# A minibinder at the helical surface of a PadR domain

The target was the transcription regulator PadR N-terminal domain-containing protein from unclassified Candidatus Micrarchaeota.

Target sequence: MSVGRNVDLGLLQLQVLWLLSKKKSCGYELMKELNALKKTSITQGVLYPVLAGLMRRELIRVSGKGTRGKKFYVVTALGKRELKRNCLEFLKTFAGVITDYKCSLCGCGK

Starting binder sequence: GEEEEEDEEILKELLKELKKLVKEFSKVQPKAKKGSSEKLQKKLMEILKKMVEIVNEMIELMEKNENISDEIISEILSVMFKFFFNQ

Here is the predicted structure of the unmutated complex.
């Protein structure tokens, strides 16, 4: 099992939640946006389990009835709260990565 | 409250500066490899130092104010995703 794949899947949940917080989207639109962001090929086999997991956690829901062949997903109030919490954690990770990179260049952190 | 609105305005300014630093980083980092001029390596270090300082200030503000608007949260995430996946 690839460690990079598991990390991408966790980050993929955050990215999907973020995209849906900006506007409701169907799976096709999400794949297009994600592929533009990641420069990799995100497939239905990767995306739909992510969507199912987010729905199970009640972070997203299906919006509206029934466009045949298309489901539109929207972020819930709980999903927005999780997005805010994860944004803070992401900033902390960013600071740590930059600090480590800086130290690798000068050796100041050892 | 009024303190929360001031925190949001400060956060917006910090994010604007972070966007500038991320852009500057993307231009300098490829040129500042080992063996490059001392000037370029010092420039890279200055950019990284400022980025850490700004992000730490953003963290402090967000920890104090849990009512930061959805718009600002979305913008922060946009910058963070660009930095990590802009390659």
């Amino acid at each position: 099992m690839s460690v990079g794949r598991n990390v991408d899947l966790g980050l993929l949940q955050l990215q999907v939640l973020w995209l849906l917080s900006k506007k409701k989207s169907c799976g096709y639109e999400l794949m297009k946006e994600l592929n533009a962001l990641k420069k990799t090929s995100i497939t239905q086999g990767v995306l739909y389990p992510v969507l199912a997991g987010l729905m199970r956690r009640e972070l997203i829901r299906v919006s509206g009835k029934g466009t045949r062949g298309k489901k539109f997903y929207v972020v819930t109030a709980l999903g927005k709260r999780e997005l805010k919490r994860n944004c803070l954690e992401f900033l902390k990770t960013f600071a740590g990565v930059i600090t480590d990179y800086k130290c690798s260049l000068c050796g100041c952190g050892k | 409250g009024e303190e929360e609105e001031e925190d949001e305005e400060i956060l917006k300014e910090l994010l604007k500066e972070l966007k500038k630093l991320v852009k500057e980083f993307s231009k300098v980092q490829p040129k500042a490899k080992k063996g490059s001029s001392e000037k370029l390596q010092k420039k890279l270090m200055e950019i990284l130092k400022k980025m850490v300082e700004i992000v730490n200030e953003m963290i402090e503000l967000m920890e104090k104010n849990e009512n930061i608007s959805d718009e600002i949260i979305s913008e922060i995430l946009s910058v963070m995703f660009k930095f990590f996946f802009n390659q």

All structures and outcomes here were computed, and none was measured in a laboratory.

## The central helix and the edges of the site

Round 1 introduced V52N and M80W into the binder, and the pair was predicted to diminish binding. N52 stayed against the target's I98 and added a hydrogen bond to T99. The binder's M80 had lain against target residues F90, L91 and F94, whereas W80 reached only the phenylalanines. The rigid indole may have fitted less well than flexible methionine, although either mutation could have been responsible. The starting sequence remained the working design.

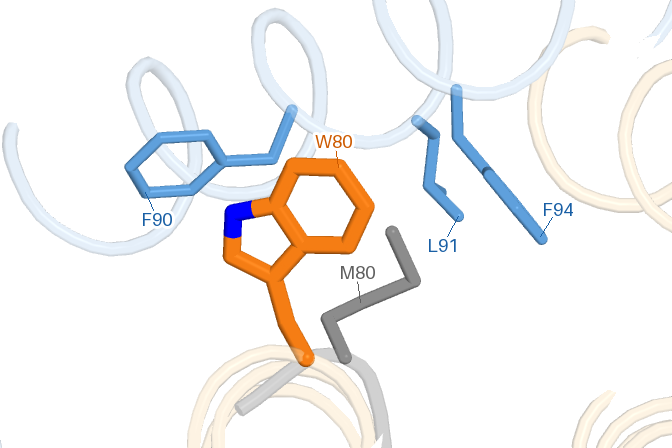
M80W beside the target's F90, L91 and F94, with the old side chain in gray, the new one in orange and target residues in blue. Here and below, any dashes link polar atoms that lie close in one sampled model; the description keeps to bonds found in a majority of the models.

In round 2, L44M and F85N left the ranking essentially unchanged, and neither was kept. Methionine preserved the binder's nonpolar contact with the target's L105. At position 85, a ring resting on the target's L11 gave way to an amide that hydrogen-bonded to the backbone of L37, suggesting that this edge could accept either chemistry.

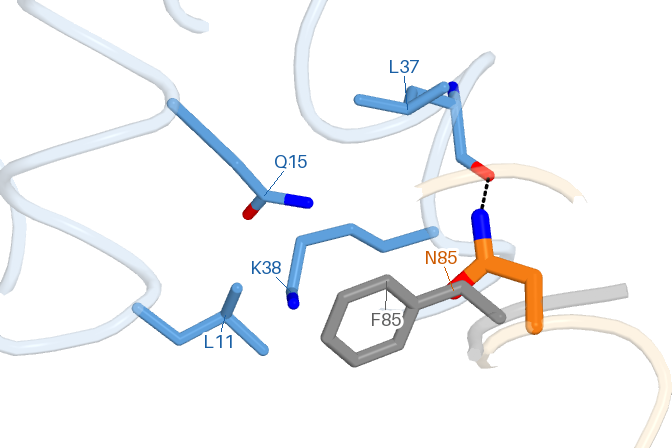
F85N with target residues L11, Q15, L37 and K38.

Round 3 tested L48E with M58S, which ranked lower and was discarded. The binder's L48 had nestled among the target's I98, Y101 and K102. Glutamate lost the tyrosine and formed no salt bridge with the lysine, while binder residues L44 and M45 both let go of the target's L105. Since M58 had only grazed the target's L91, a charge in this largely nonpolar patch seemed the likelier cause.

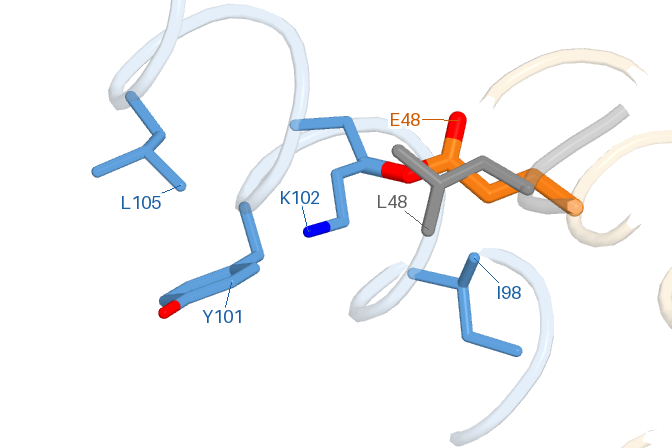
L48E with target residues I98, Y101, K102 and L105.

F25I and L77V, in round 4, were predicted to diminish binding and were set aside. The binder's F25 had leaned on the target's Y101, but isoleucine made no lasting contact. V77 still met the target's W18 and C87, as leucine had. Both replacements were smaller and β-branched, so reduced reach or a poorer fit to their helices could have contributed.

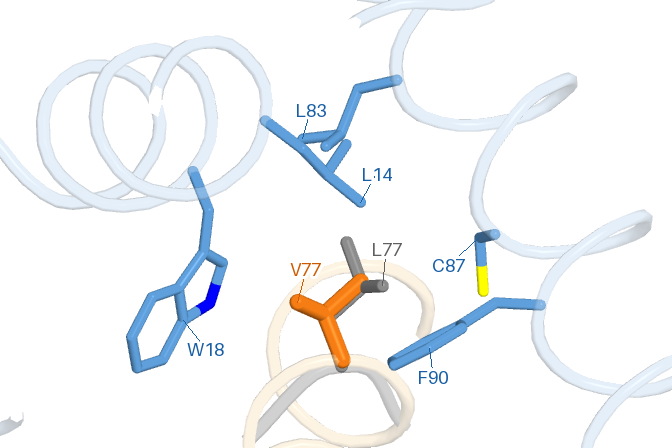
L77V with target residues L14, W18, L83, C87 and F90.

With L48W and I59W in round 5, the design ranked far lower, and both were dropped. W48 kept the target's I98, Y101 and K102 and added a hydrogen bond to the I98 backbone, while W59 kept L88, L91 and K92. Elsewhere, the binder's E63 lost its salt bridge with the target's K92 and its contact with L88, and the binder's F83 lost I98. The bulky rings may have held their partners at the expense of the surrounding fit.

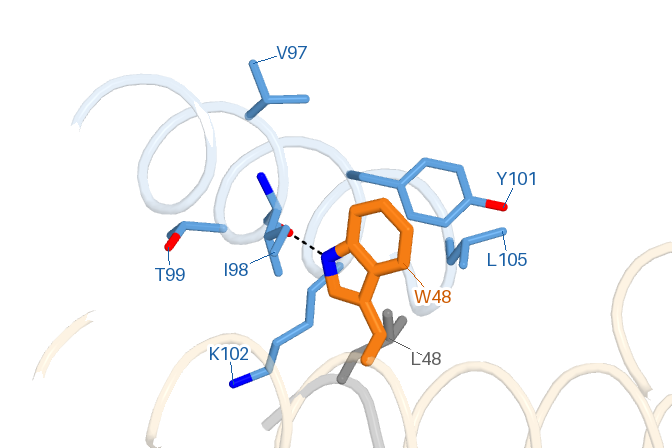
L48W with target residues V97, I98, T99, Y101, K102 and L105.

## The surface from K84 to F94 and the W18 patch

Round 6 combined I76L and M80V, which ranked lower and did not enter the working design. L76 touched the target's C87 and L91 just as isoleucine had. V80 retained the target's F90 and F94 but lost L91, probably because it was too short. Large tryptophan had lost the same partner, which suggested that shape mattered here as well as hydrophobicity.

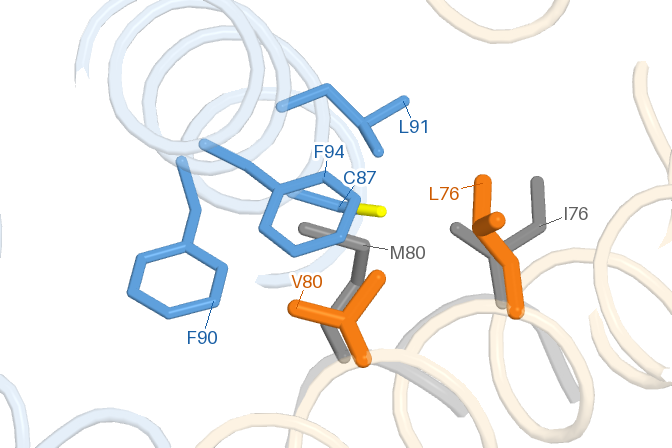
M80V and I76L with target residues C87, F90, L91 and F94.

Predicted binding held about steady in round 7 with V52L and I73V, and neither was retained. The longer side chain at binder position 52 shifted from the target's I98 to A95. The shorter one at 73 still covered the target's K84 and C87. Both positions appeared to tolerate a modest change in aliphatic size.

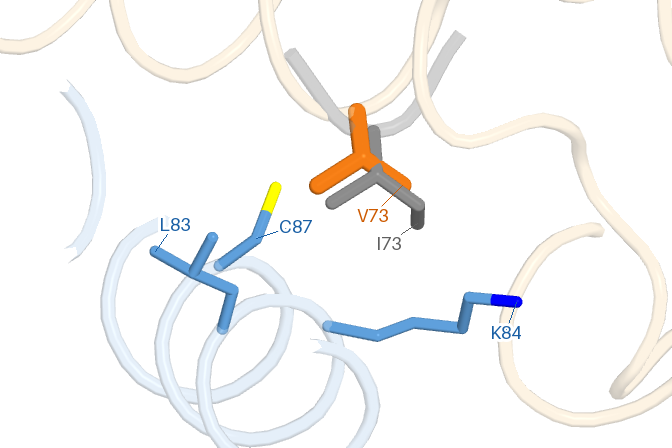
I73V with target residues L83, K84 and C87.

Round 8 brought I73L and F81L, which were predicted to diminish binding sharply and were rejected. L73 maintained its contacts with the target's K84 and C87. The binder's F81, however, had spanned target residues L11, L14, Q15, W18 and F90, and leucine merely brushed L11 and Q15. Removal of the broad ring joining these parts of the target was the more plausible cause, though it was not tested alone.

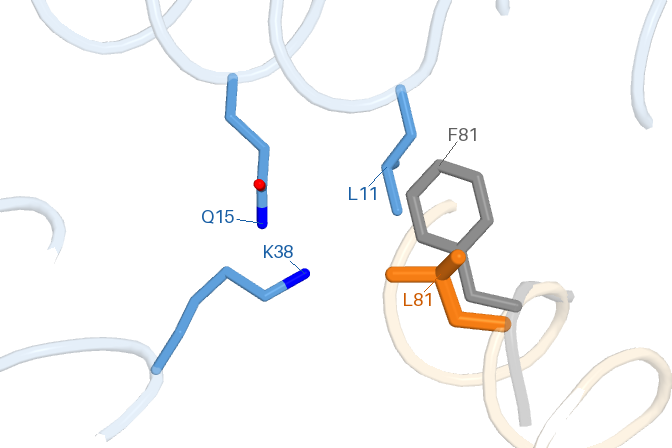
F81L with target residues L11, Q15 and K38, with the old binder laid onto the new pose.

V55L and S78F made no appreciable difference to the ranking in round 9, so the working design stood. At binder position 55, leucine kept the target's F94 but exchanged L91 for A95. F78 lay against the target's W18, as serine had, and its much larger surface found no additional partner.

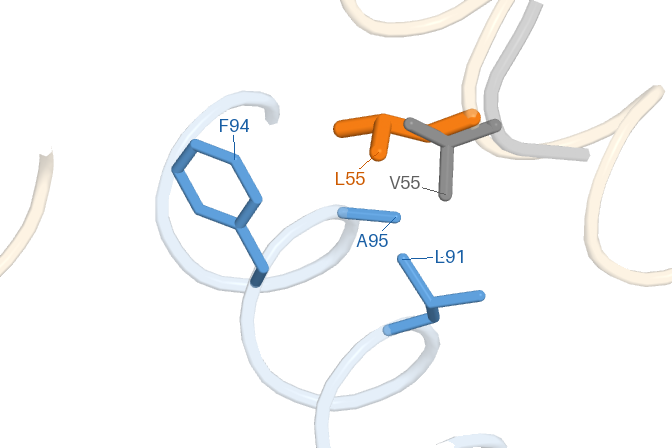
V55L with target residues L91, F94 and A95.

In round 10, V52Q with D70N ranked about level with the working design and was not adopted. Q52 remained on the target's I98 and hydrogen-bonded to T99 and K102. N70 gave up the aspartate's salt bridges with the target's K80 and K84, instead resting against K80 and hydrogen-bonding to the S21 backbone. Polar interactions must compete with water, which may explain why rearranging them achieved so little.

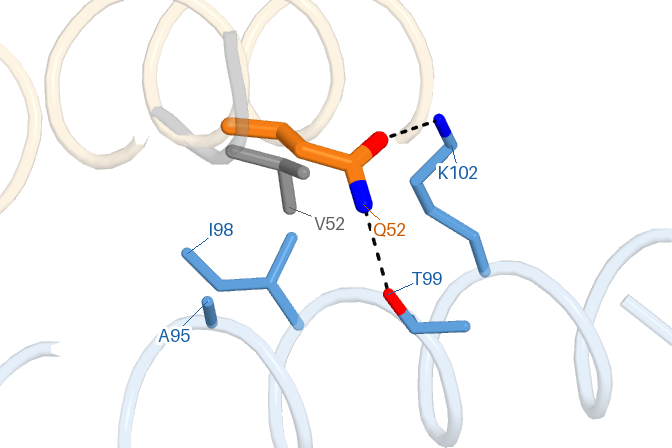
V52Q with target residues A95, I98, T99 and K102.

## Around the aromatic residues Y101 and F94

The mutations of round 11, L48F and M62Q, ranked lower and were abandoned. F48 added the target's L105 to leucine's partners, but the binder's F25 and Q29 both lost Y101, as though the ring had crowded them out. Q62 hydrogen-bonded to the backbone of the target's K84 and kept L88, while surrendering methionine's contacts with C87 and L91. Either change could have cost more nonpolar contact than it supplied.

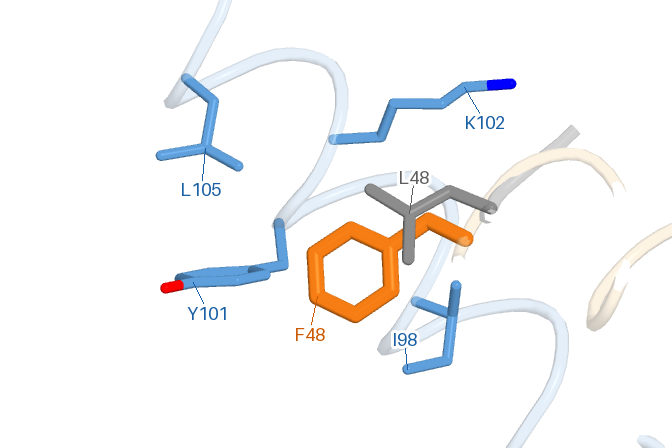
L48F with target residues I98, Y101, K102 and L105.

Round 12 paired M80E with F83Y, which was predicted to diminish binding, and neither was carried forward. The binder's M80 had covered the target's F90, L91 and F94, and its F83 had covered F94 and I98. Neither replacement held a stable contact. A carboxylate is costly to bury against hydrocarbon, and the tyrosine hydroxyl may have added to that penalty.

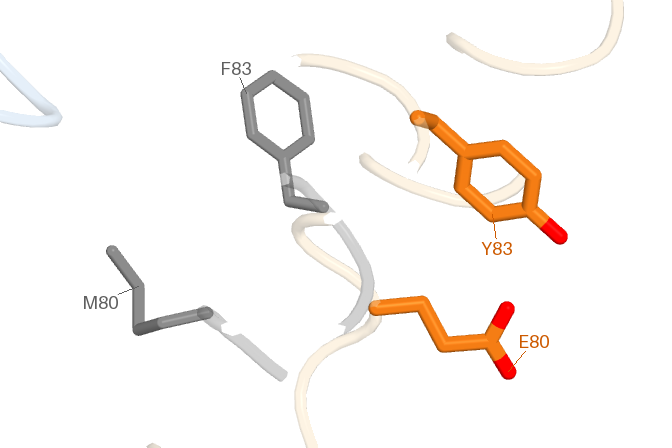
M80E and F83Y, with the old binder laid onto the new pose and no target residue close enough to be drawn.

S74Y and M80L, in round 13, were predicted to boost binding, and both entered the working design. Y74 kept a backbone-mediated hydrogen bond with the target's W18 and replaced serine's other hydrogen bond with packing against W18 and K22. L80 preserved contact with the target's F90, L91 and F94, which tryptophan, valine and glutamate had not managed. The added aromatic surface, leucine's lower flexibility, or both could have accounted for the gain.

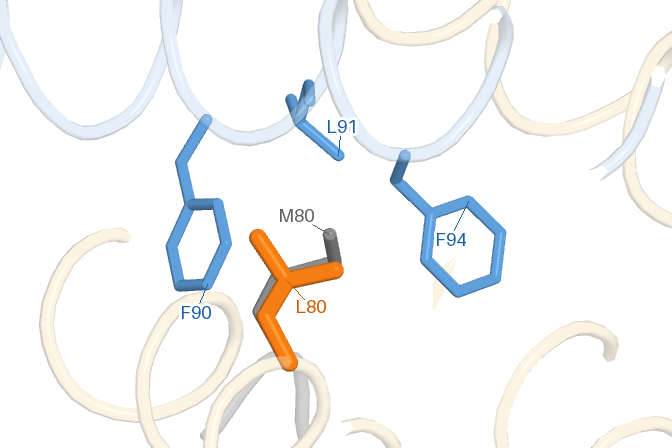
M80L with target residues F90, L91 and F94.

## The rim of the interface

Round 14 added E8N and A32M, and the result ranked higher still, becoming the working design. Binder position 8 had no persistent target contact before or after. M32, in a loop, just reached the target's L105, which alanine had not. Elsewhere, the binder's Q41 gained a hydrogen bond to the L105 backbone, its L44 met Y101, and its M51 met I98. This end may have settled more closely, but the mutated residues' own contacts did not explain the improvement.

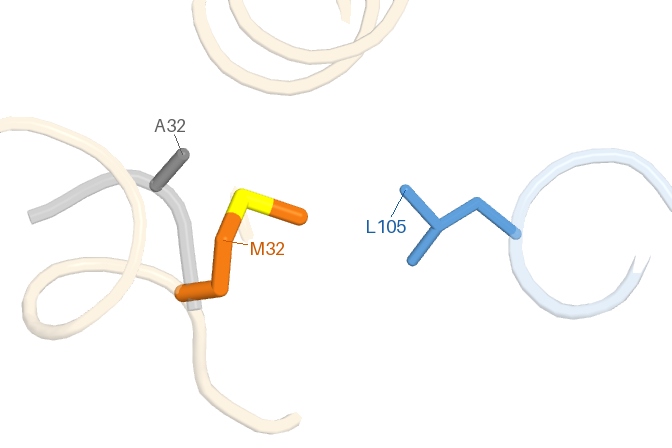
A32M with the target's L105.

D70S and Q87H ranked below this new working design in round 15 and were not kept. The binder's D70 had formed a salt bridge with the target's K80, which serine only skimmed. Its Q87 had hydrogen-bonded to the target's Q15 and lain against L37 and K38, whereas histidine was disengaged. Because D70N had been tolerated earlier, loss of charge alone seemed an insufficient explanation; serine's short reach or the detached terminus may have mattered more.

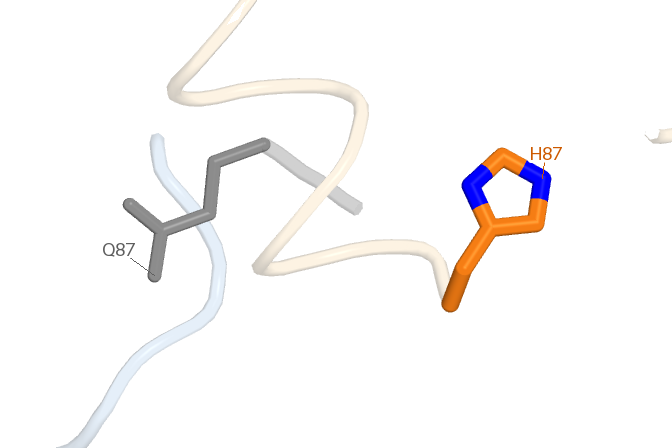
Q87H, with the old binder laid onto the new pose and no target residue close enough to be drawn.

Round 16 revisited V55L, now with F83L, and the pair was predicted to diminish binding, so it was discarded. L55 again traded the target's L91 for A95. L83 kept the target's F94 but lost I98, and the binder's neighboring F84 lost V97. The earlier neutral result involving V55L pointed toward the loss of the ring at 83, although the partner mutation and background differed.

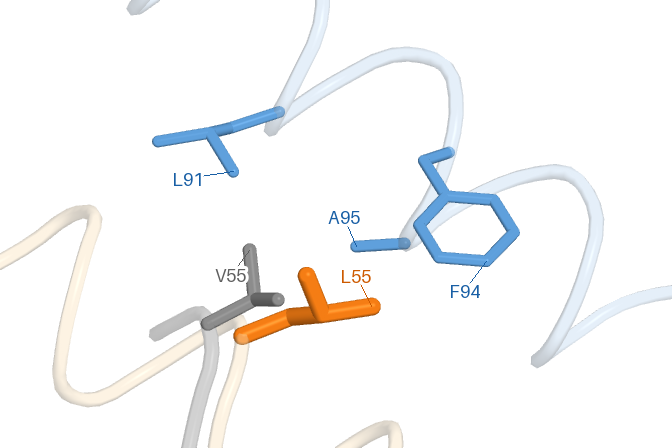
V55L with target residues L91, F94 and A95.

## What the predictions favored

The best design was that of round 14, carrying E8N, A32M, S74Y and M80L. It ranked far higher than the start, with a confidently predicted interface.

Final binder sequence: GEEEEEDNEILKELLKELKKLVKEFSKVQPKMKKGSSEKLQKKLMEILKKMVEIVNEMIELMEKNENISDEIIYEILSVLFKFFFNQ

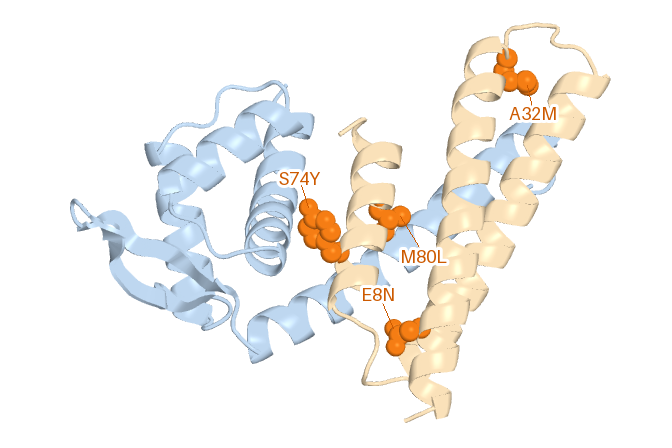
The whole final complex, with the target in pale blue, the binder in pale orange and side chains that differ from the start as orange spheres.

The predictions favored a closely fitted nonpolar face along the target helix bearing C87, F90, L91, F94, I98 and Y101. On the binder, medium-sized aliphatic residues suited this face: leucine at 48, leucine or methionine at 80, and the original I59 and M62. Phenylalanine was favored at 81, between the target's L11–W18 segment and F90, at 83 against F94 and I98, and at 25 against Y101. At the margins, the best design placed Y74 against the target's W18 and K22, M32 near L105, and Q87 in a hydrogen bond with Q15. Binder positions 44, 52, 78 and 85 appeared more permissive.

Since mutations always came in pairs, these preferences remained inferences. The predictions argued against charge at 48 or 80, against large rings at 48, 59 or 80, and against shrinking the phenylalanines at 25, 81 and 83. They favored keeping the nonpolar core intact over adding hydrogen bonds at its expense.